Nanobody designs against Candida auris 6-O-methylguanine-DNA methyltransferase

The target is 6-O-methylguanine-DNA methyltransferase from Candida auris: MNSRLFYVHVPLPLGSALVVFDTEGTADKKGTVVYVAIGEWHSLVATMKRDFHKLGVCPRAKKLAGNRARASAVADIAAFLASPTEAHRQEISHKYLFGTKLQQRVWREIEAIPPGKSVTYTQLAARVGLGPLLARVVANAVGANRLAVVVPCHRVKRSDGGDGGFRWGLQIKRLLIEREKVLLREGETEKTKVEGEKT

The starting nanobody, numbered sequentially along its chain, is: QVQLQESGGGLVQAGGSLRLSCAASGRTFDTLVIGWFRQAPGTEREFVAAIFWKSGISYYADSVKGRFTISIDKAKNTVYLQMNSLKPEDTAVYYCAALDLLSGSGGWDYWGQGTQVTVSS

Folding the sequences together gives this model.
Amino acid sequence: MNSRLFYVHVPLPLGSALVVFDTEGTADKKGTVVYVAIGEWHSLVATMKRDFHKLGVCPRAKKLAGNRARASAVADIAAFLASPTEAHRQEISHKYLFGTKLQQRVWREIEAIPPGKSVTYTQLAARVGLGPLLARVVANAVGANRLAVVVPCHRVKRSDGGDGGFRWGLQIKRLLIEREKVLLREGETEKTKVEGEKT
Amino acid sequence: QVQLQESGGGLVQAGGSLRLSCAASGRTFDTLVIGWFRQAPGTEREFVAAIFWKSGISYYADSVKGRFTISIDKAKNTVYLQMNSLKPEDTAVYYCAALDLLSGSGGWDYWGQGTQVTVSS
């Protein structure tokens, strides 16, 4: 019983986040982020267990008192999920345990979408080298995301301006988009305030 | 393994201010989230504010945004709730709670005894 996967709860303004870490190949068994889901905690645990069952594994909620390396990794992802700035993102190590090679290419292109910006499914198809008529293939890949916020699929929308889908529900998608707008405005206000104080 | 003790409650006039303290004791706090909850008679306990111990990132219930501020003094192992522009609707027993991100329970496992805040009109 050599479980390398553990999961934690991060309380957020949006609801609960469930994060799974993989300790394989990490210093001091610190762990790498491999799964992030947002929603109601009881439902998240059930969904996570179903997802990982497809890989033949079961992450554990072990109490790991005295494991300081994991404490730092957990604090870093919690800070990012609570305030998803680029500075906090840079502290996050993640990897893909799920998805086909095509799906993972789509997710890497989604990671390049800046906060406060969006792309359409058609534009995303073009970015991964698919024609615009294959937008449904790309939409399926977007829906298969297992790394909420870390792979910012909430920034993908329909060409008609509609929200599109979101694995964790449209209410959470809209809240993530609005939170990014607030954080960007706060960042601009902070820069203006600092520059004003210098003059 | 975490113990929490609230203080600073009392009677205050509407529009006034009050600062609650939550003294924490136990082992390492880096993976703790400290929160404030409140409960008025005949109501369910409601979330007020929370702060991540290590990062200092905080968040608030909509009903208190702009009026309440949560902060940490790490040297004293104490979390504060500064309550400004108090309203009679803020009258409640205020509880400090802690969630350990590493526990896996998904819940707020540690609670203080509560401190009464009464806002007179």

All structures and binding effects here are predictions rather than measurements, and they may be mistaken.

The first design makes the substitution Y59R in CDR2 and is expected to be a stronger binder than the start. The tyrosine lies against target L12 and P13, where a strand runs into a loop, while the arginine reaches only P13. Binder F52 picks up target P11, and binder L102 lets go of target V74. The arginine forms no new polar contact, so the gain has no clear explanation. Y59R is carried forward.

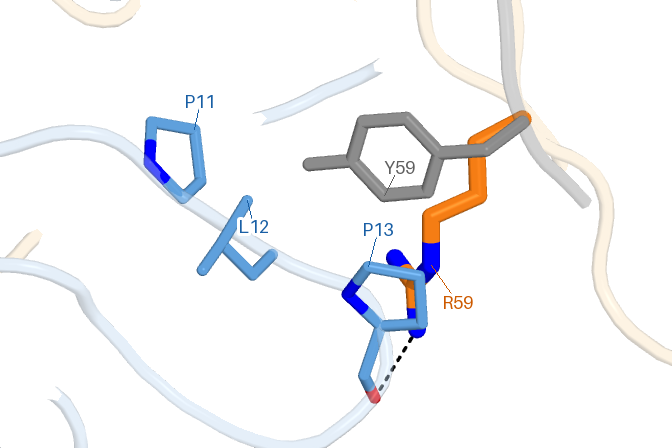
Y59R beside target P11, L12 and P13, with the old side chain in gray, the new one in orange and target residues in blue. Dashes in these pictures mark polar contacts in a single prediction; the discussion ignores those that don't recur across predictions.

With I57V/R59Y/L99H, the nanobody is expected to bind much more strongly. In CDR2, the smaller V57 keeps the target's helical patch of A79, A82 and S83 but gives up H88. The restored Y59 covers target L12 and P13 and now hydrogen bonds to the backbone of P11, which it did not do at the start. In CDR3, H99 retains the leucine's contact with P11 and adds both packing against target H9 and a hydrogen bond to its backbone. Binder L101 loses its backbone bond to H9 as G106 gains one. Side-chain bonds to the target strand plausibly help, though no single substitution can take the credit. This becomes the best design so far.

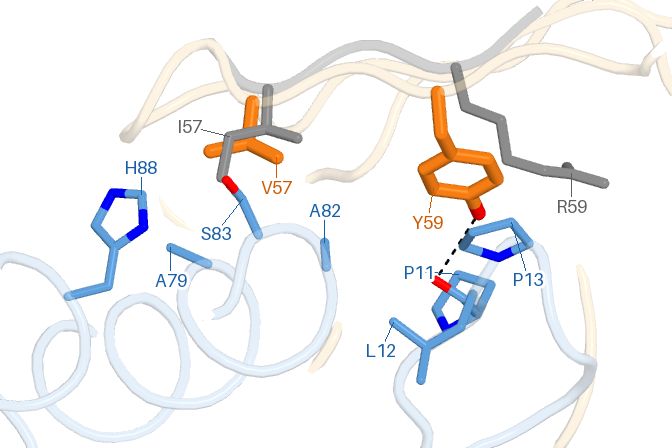
I57V and R59Y with target P11, L12, P13, A79, A82, S83 and H88.

Y59L gives what is expected to be a weaker binder, and it is set aside. Leucine still rests on target L12 and P13 and also reaches A82, but it has no hydroxyl to offer the P11 backbone. The extra nonpolar contact apparently does not repay the lost bond.

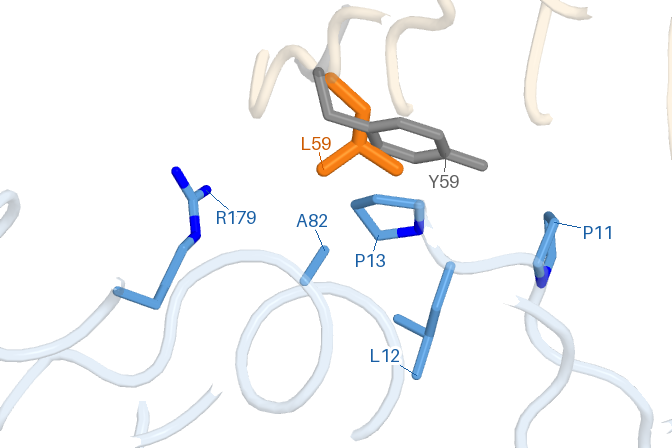
Y59L near target P11, L12, P13 and A82.

A much weaker binder is expected from T31I/L102E/G106V. In CDR1, I31 sits on target A71 as the threonine did. In CDR3, E102 stays against target L64 and V74 but leaves A71, placing a charge on nonpolar surface without a salt bridge. V106 meets target W41 and loses the glycine's backbone bond to H9. Either CDR3 substitution could be costly, and a new salt bridge from binder K54 to target D76 does not rescue the design. None of the three is kept.

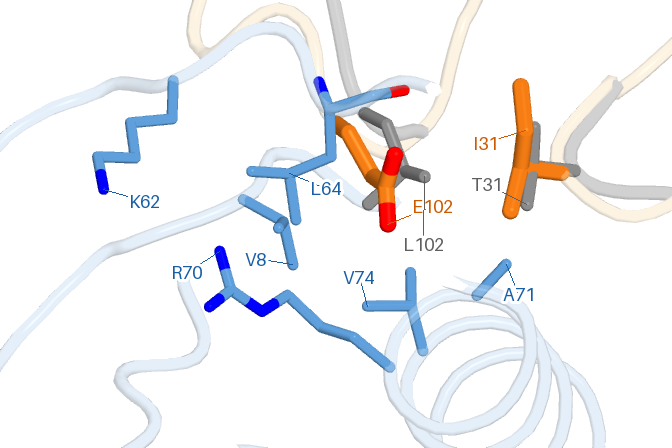
L102E and T31I among target V8, K62, L64, R70, A71 and V74.

The Y59H design is expected to bind more weakly than the best design so far. Histidine touches only target P13, losing L12 and the bond to P11, and binder V57 slips off target A79. A polar ring evidently is not enough here, perhaps because it lacks tyrosine's reach. Y59 stays.

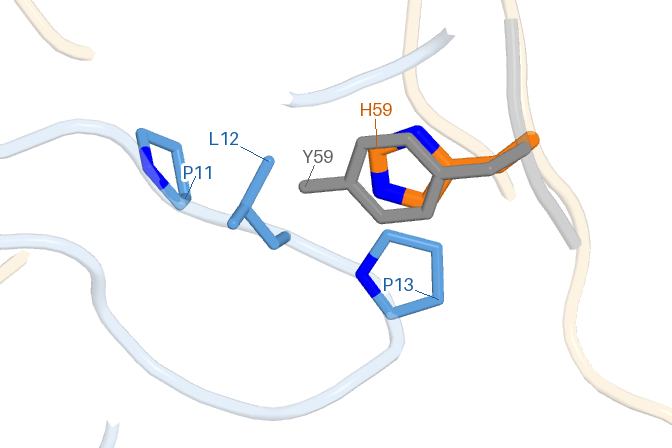
Y59H with target P11, L12 and P13.

For H99D, the expectation is a far weaker binder. Aspartate still touches target P11 and hydrogen bonds to H9, but the histidine's packing on H9 and its bond to that residue's backbone are gone. Binder L101 also loses target A78. The site seems to suit a ring that can donate a hydrogen bond better than a small charged acceptor, and H99 is retained.

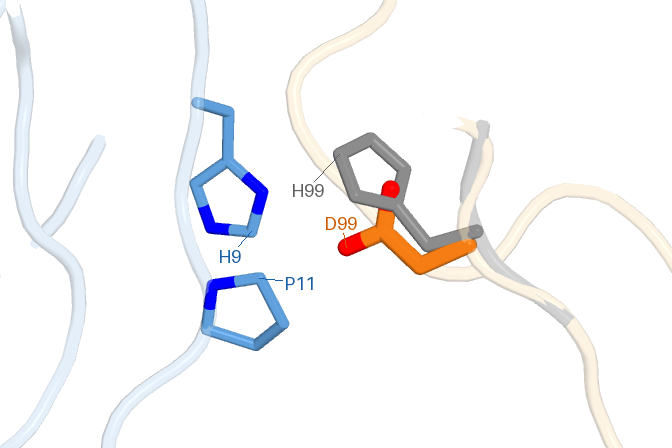
H99D beside target H9 and P11.

L102D is expected to make a stronger binder. The leucine lies on target L64, A71 and V74, whereas the aspartate sits against V8 and K63 and forms a salt bridge with R70. Binder T31 gains target V74, and L101 recovers its backbone bond to H9 while G106 loses its own. Pairing with this basic patch probably explains the gain, since the longer glutamate tried earlier, alongside other substitutions, made no such bridge. The best design so far now carries D102.

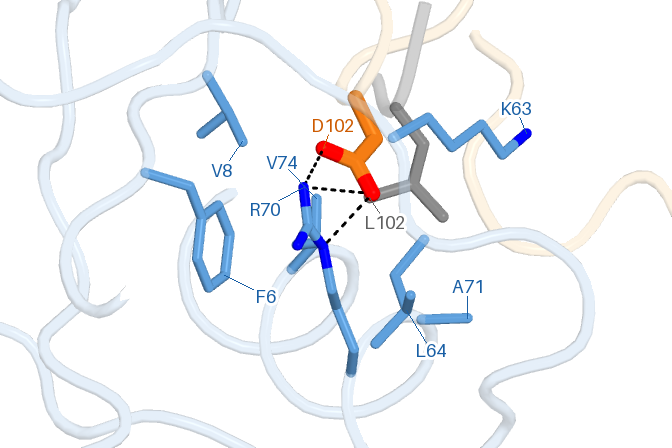
L102D among target V8, K63, L64, R70, A71 and V74.

Changing the nearby aspartate, D100T, yields an expected weaker binder. D100 forms a salt bridge with target K63, and threonine finds no lasting contact. Binder D102 also trades its bridge to target R70 for a hydrogen bond to the L64 backbone. The two aspartates appear to work together, so D100 remains.

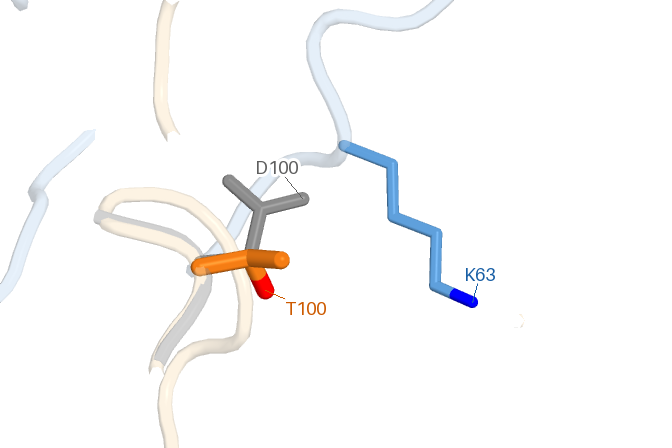
D100T and target K63.

G106T is expected to weaken binding greatly. The glycine only grazes target H9 and W41, while threonine presses against W41 and makes a backbone bond to H9. However, binder L101 and S105 both lose their backbone bonds to H9, and T31 leaves target V74. A branched side chain here probably disturbs the way CDR3 lies along the strand, which would also fit the earlier design containing V106. Glycine is kept.

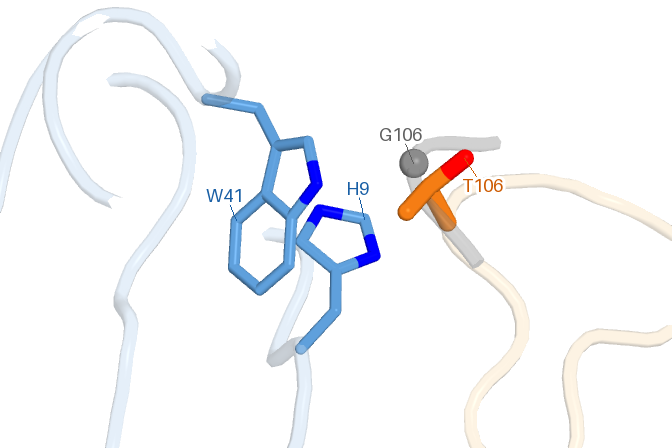
G106T between target H9 and W41.

The combination F52Y/L101F/G107E is also expected to be a much weaker binder. In CDR2, Y52 gains a bond to the target P11 backbone and contact with A79, but loses V10. F101 keeps the leucine's contacts with target H9, V10, V74 and A78 and adds P11. E107 brushes target H42, where the glycine brushed H9. These contacts do not account for so large a drop, although crowding or the loss of glycine's flexibility might. All three are dropped.

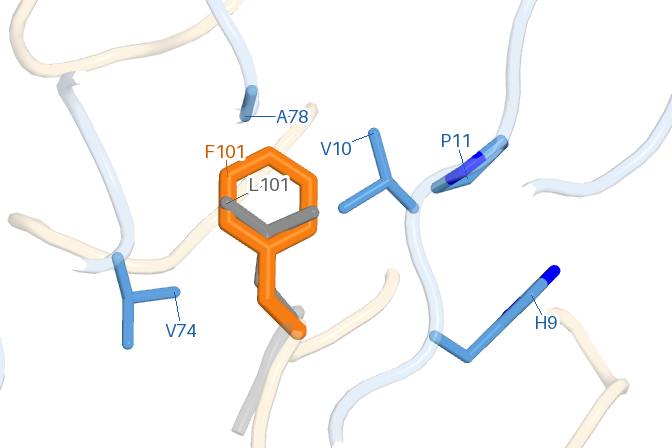
L101F with target H9, V10, P11, V74 and A78.

S55W/D102R/S105R produces a design expected to bind less strongly. Where S55 in CDR2 hardly reaches the target, tryptophan bonds to D76 and lies across A79, H88 and E91. R105 preserves the serine's backbone bond to target H9. R102, however, loses the bridge to target R70 and only skims the loop from K62 to A65, and binder L101 loses its bond to H9. Positive charge beside a basic patch is a likely liability, though it is not tested alone. The best design so far is unchanged.

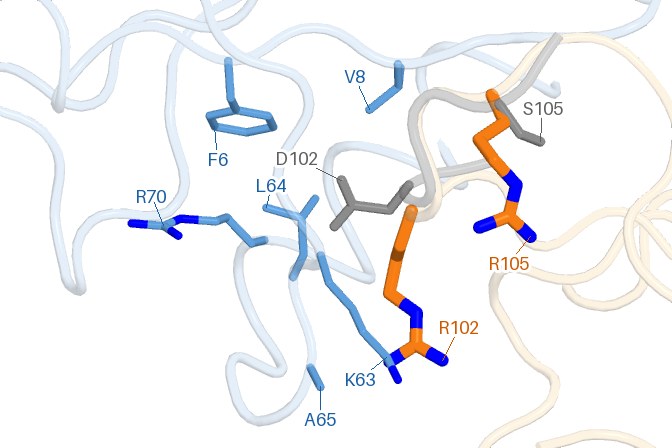
D102R and S105R with target V8, K63, L64, A65 and R70.

With V57I/D100G/L101I, a weaker binder is again expected, and the nanobody shifts on the target. I57 covers the same patch as valine, but G100 gives up the salt bridge to target K63. I101 leaves target H9, V10 and A78 for L64, A71 and A75, keeping only V74, and binder H99 loses its bond to the H9 backbone. New CDR1 contacts, from F29 to target G66 and R68 and from L32 to V10, seem not to make up for the loosened CDR3. These substitutions are not carried forward.

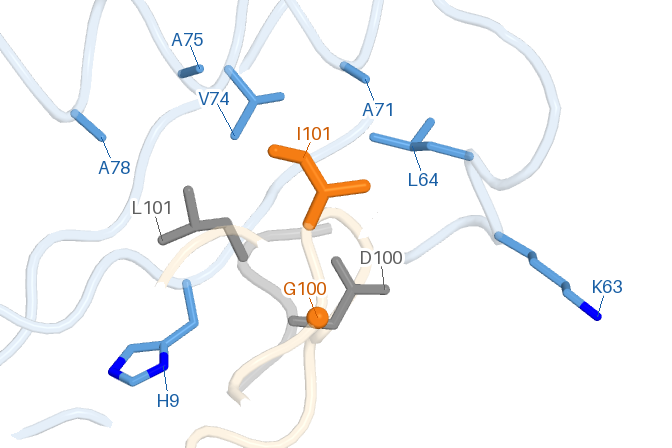
L101I and D100G near target H9, K63, L64, A71, V74, A75 and A78.

L101D is expected to be a far weaker binder, and no reliable bound arrangement emerges for it. The leucine sits between strand and helix on target V10, V74 and A78. Burying a carboxylate among these nonpolar side chains would be costly, which probably explains the result. L101 stays.

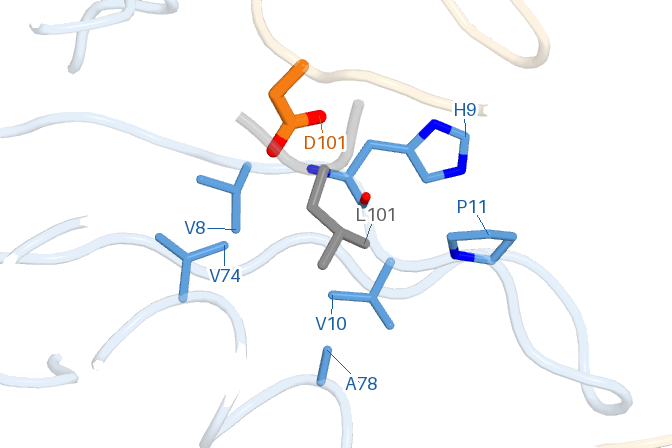
L101D, laid onto the pose of the best design so far, with target V8, H9, V10, P11, V74 and A78.

From Y59I, weaker binding is expected. Isoleucine holds target L12 and P13 but loses both the packing and the hydrogen bond at P11. As with leucine and histidine, this suggests that tyrosine earns its place when its hydroxyl engages the backbone, and it is retained.

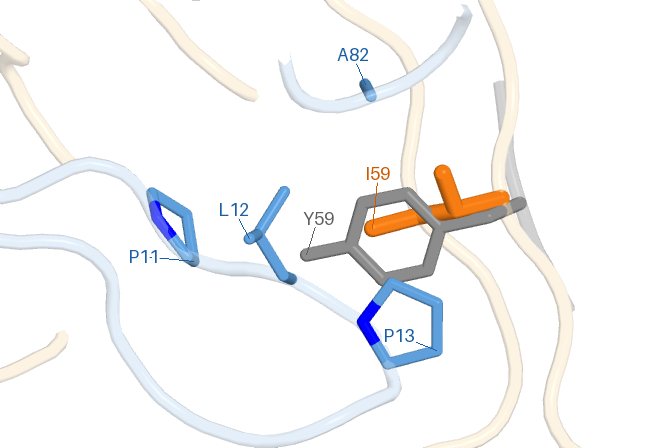
Y59I beside target P11, L12, P13 and A82.

The G107F design is expected to bind much more weakly and is discarded. Phenylalanine lies against target H9, which the glycine scarcely meets, but binder L101 and S105 lose their backbone bonds to that residue. As at position 106, added bulk seems to displace the loop, and the earlier design containing E107 also fared poorly.

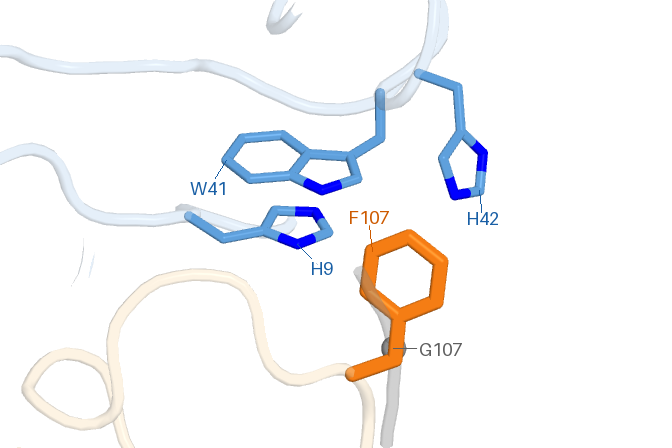
G107F with target H9, W41 and H42.

V57M/H99N/D100V is expected to give a much weaker binder, with no dependable placement on the target. It replaces the valine on target A79, A82 and S83, the histidine on H9 and P11, and the aspartate paired with K63. The effects cannot be separated, although single substitutions at 99 and 100 were each unfavorable. None is kept.

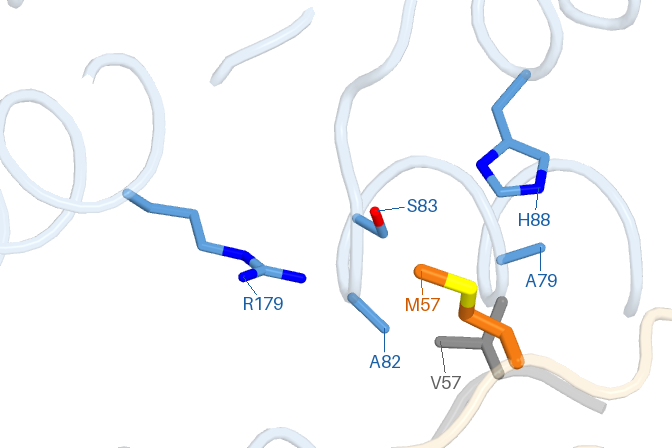
V57M near target A79, A82, S83 and H88.

The best design overall carries I57V/L99H/L102D relative to the start. It has a confidently modelled interface and is expected to be a much stronger binder than the starting nanobody: QVQLQESGGGLVQAGGSLRLSCAASGRTFDTLVIGWFRQAPGTEREFVAAIFWKSGVSYYADSVKGRFTISIDKAKNTVYLQMNSLKPEDTAVYYCAAHDLDSGSGGWDYWGQGTQVTVSS

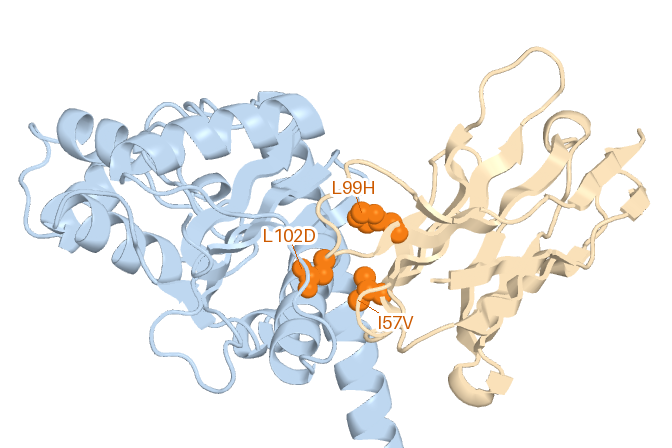
The whole final complex, with the target in pale blue, the binder in pale orange and the side chains that differ from the start as orange spheres.

The predictions favor a binder that hydrogen bonds to the target strand at H9 and P11 while covering the adjacent helix. On the binder, that means histidine at 99, tyrosine at 59, and a CDR3 shape that lets the backbones of L101 and S105 reach target H9. Leucine at 101 and phenylalanine at 52 suit the nonpolar surface around target V10 and A78, and a modest aliphatic residue at 57 fits A79, A82 and S83. Aspartates at 100 and 102 are favored opposite target K63 and R70. Binder T31 and K54 also meet the helix, and V33 and W108 flank target P11, but none was varied alone. The predictions argue against burying charge at 101, removing either aspartate, or adding bulk at G106 and G107, where new contacts tend to come at the expense of backbone bonds to the strand.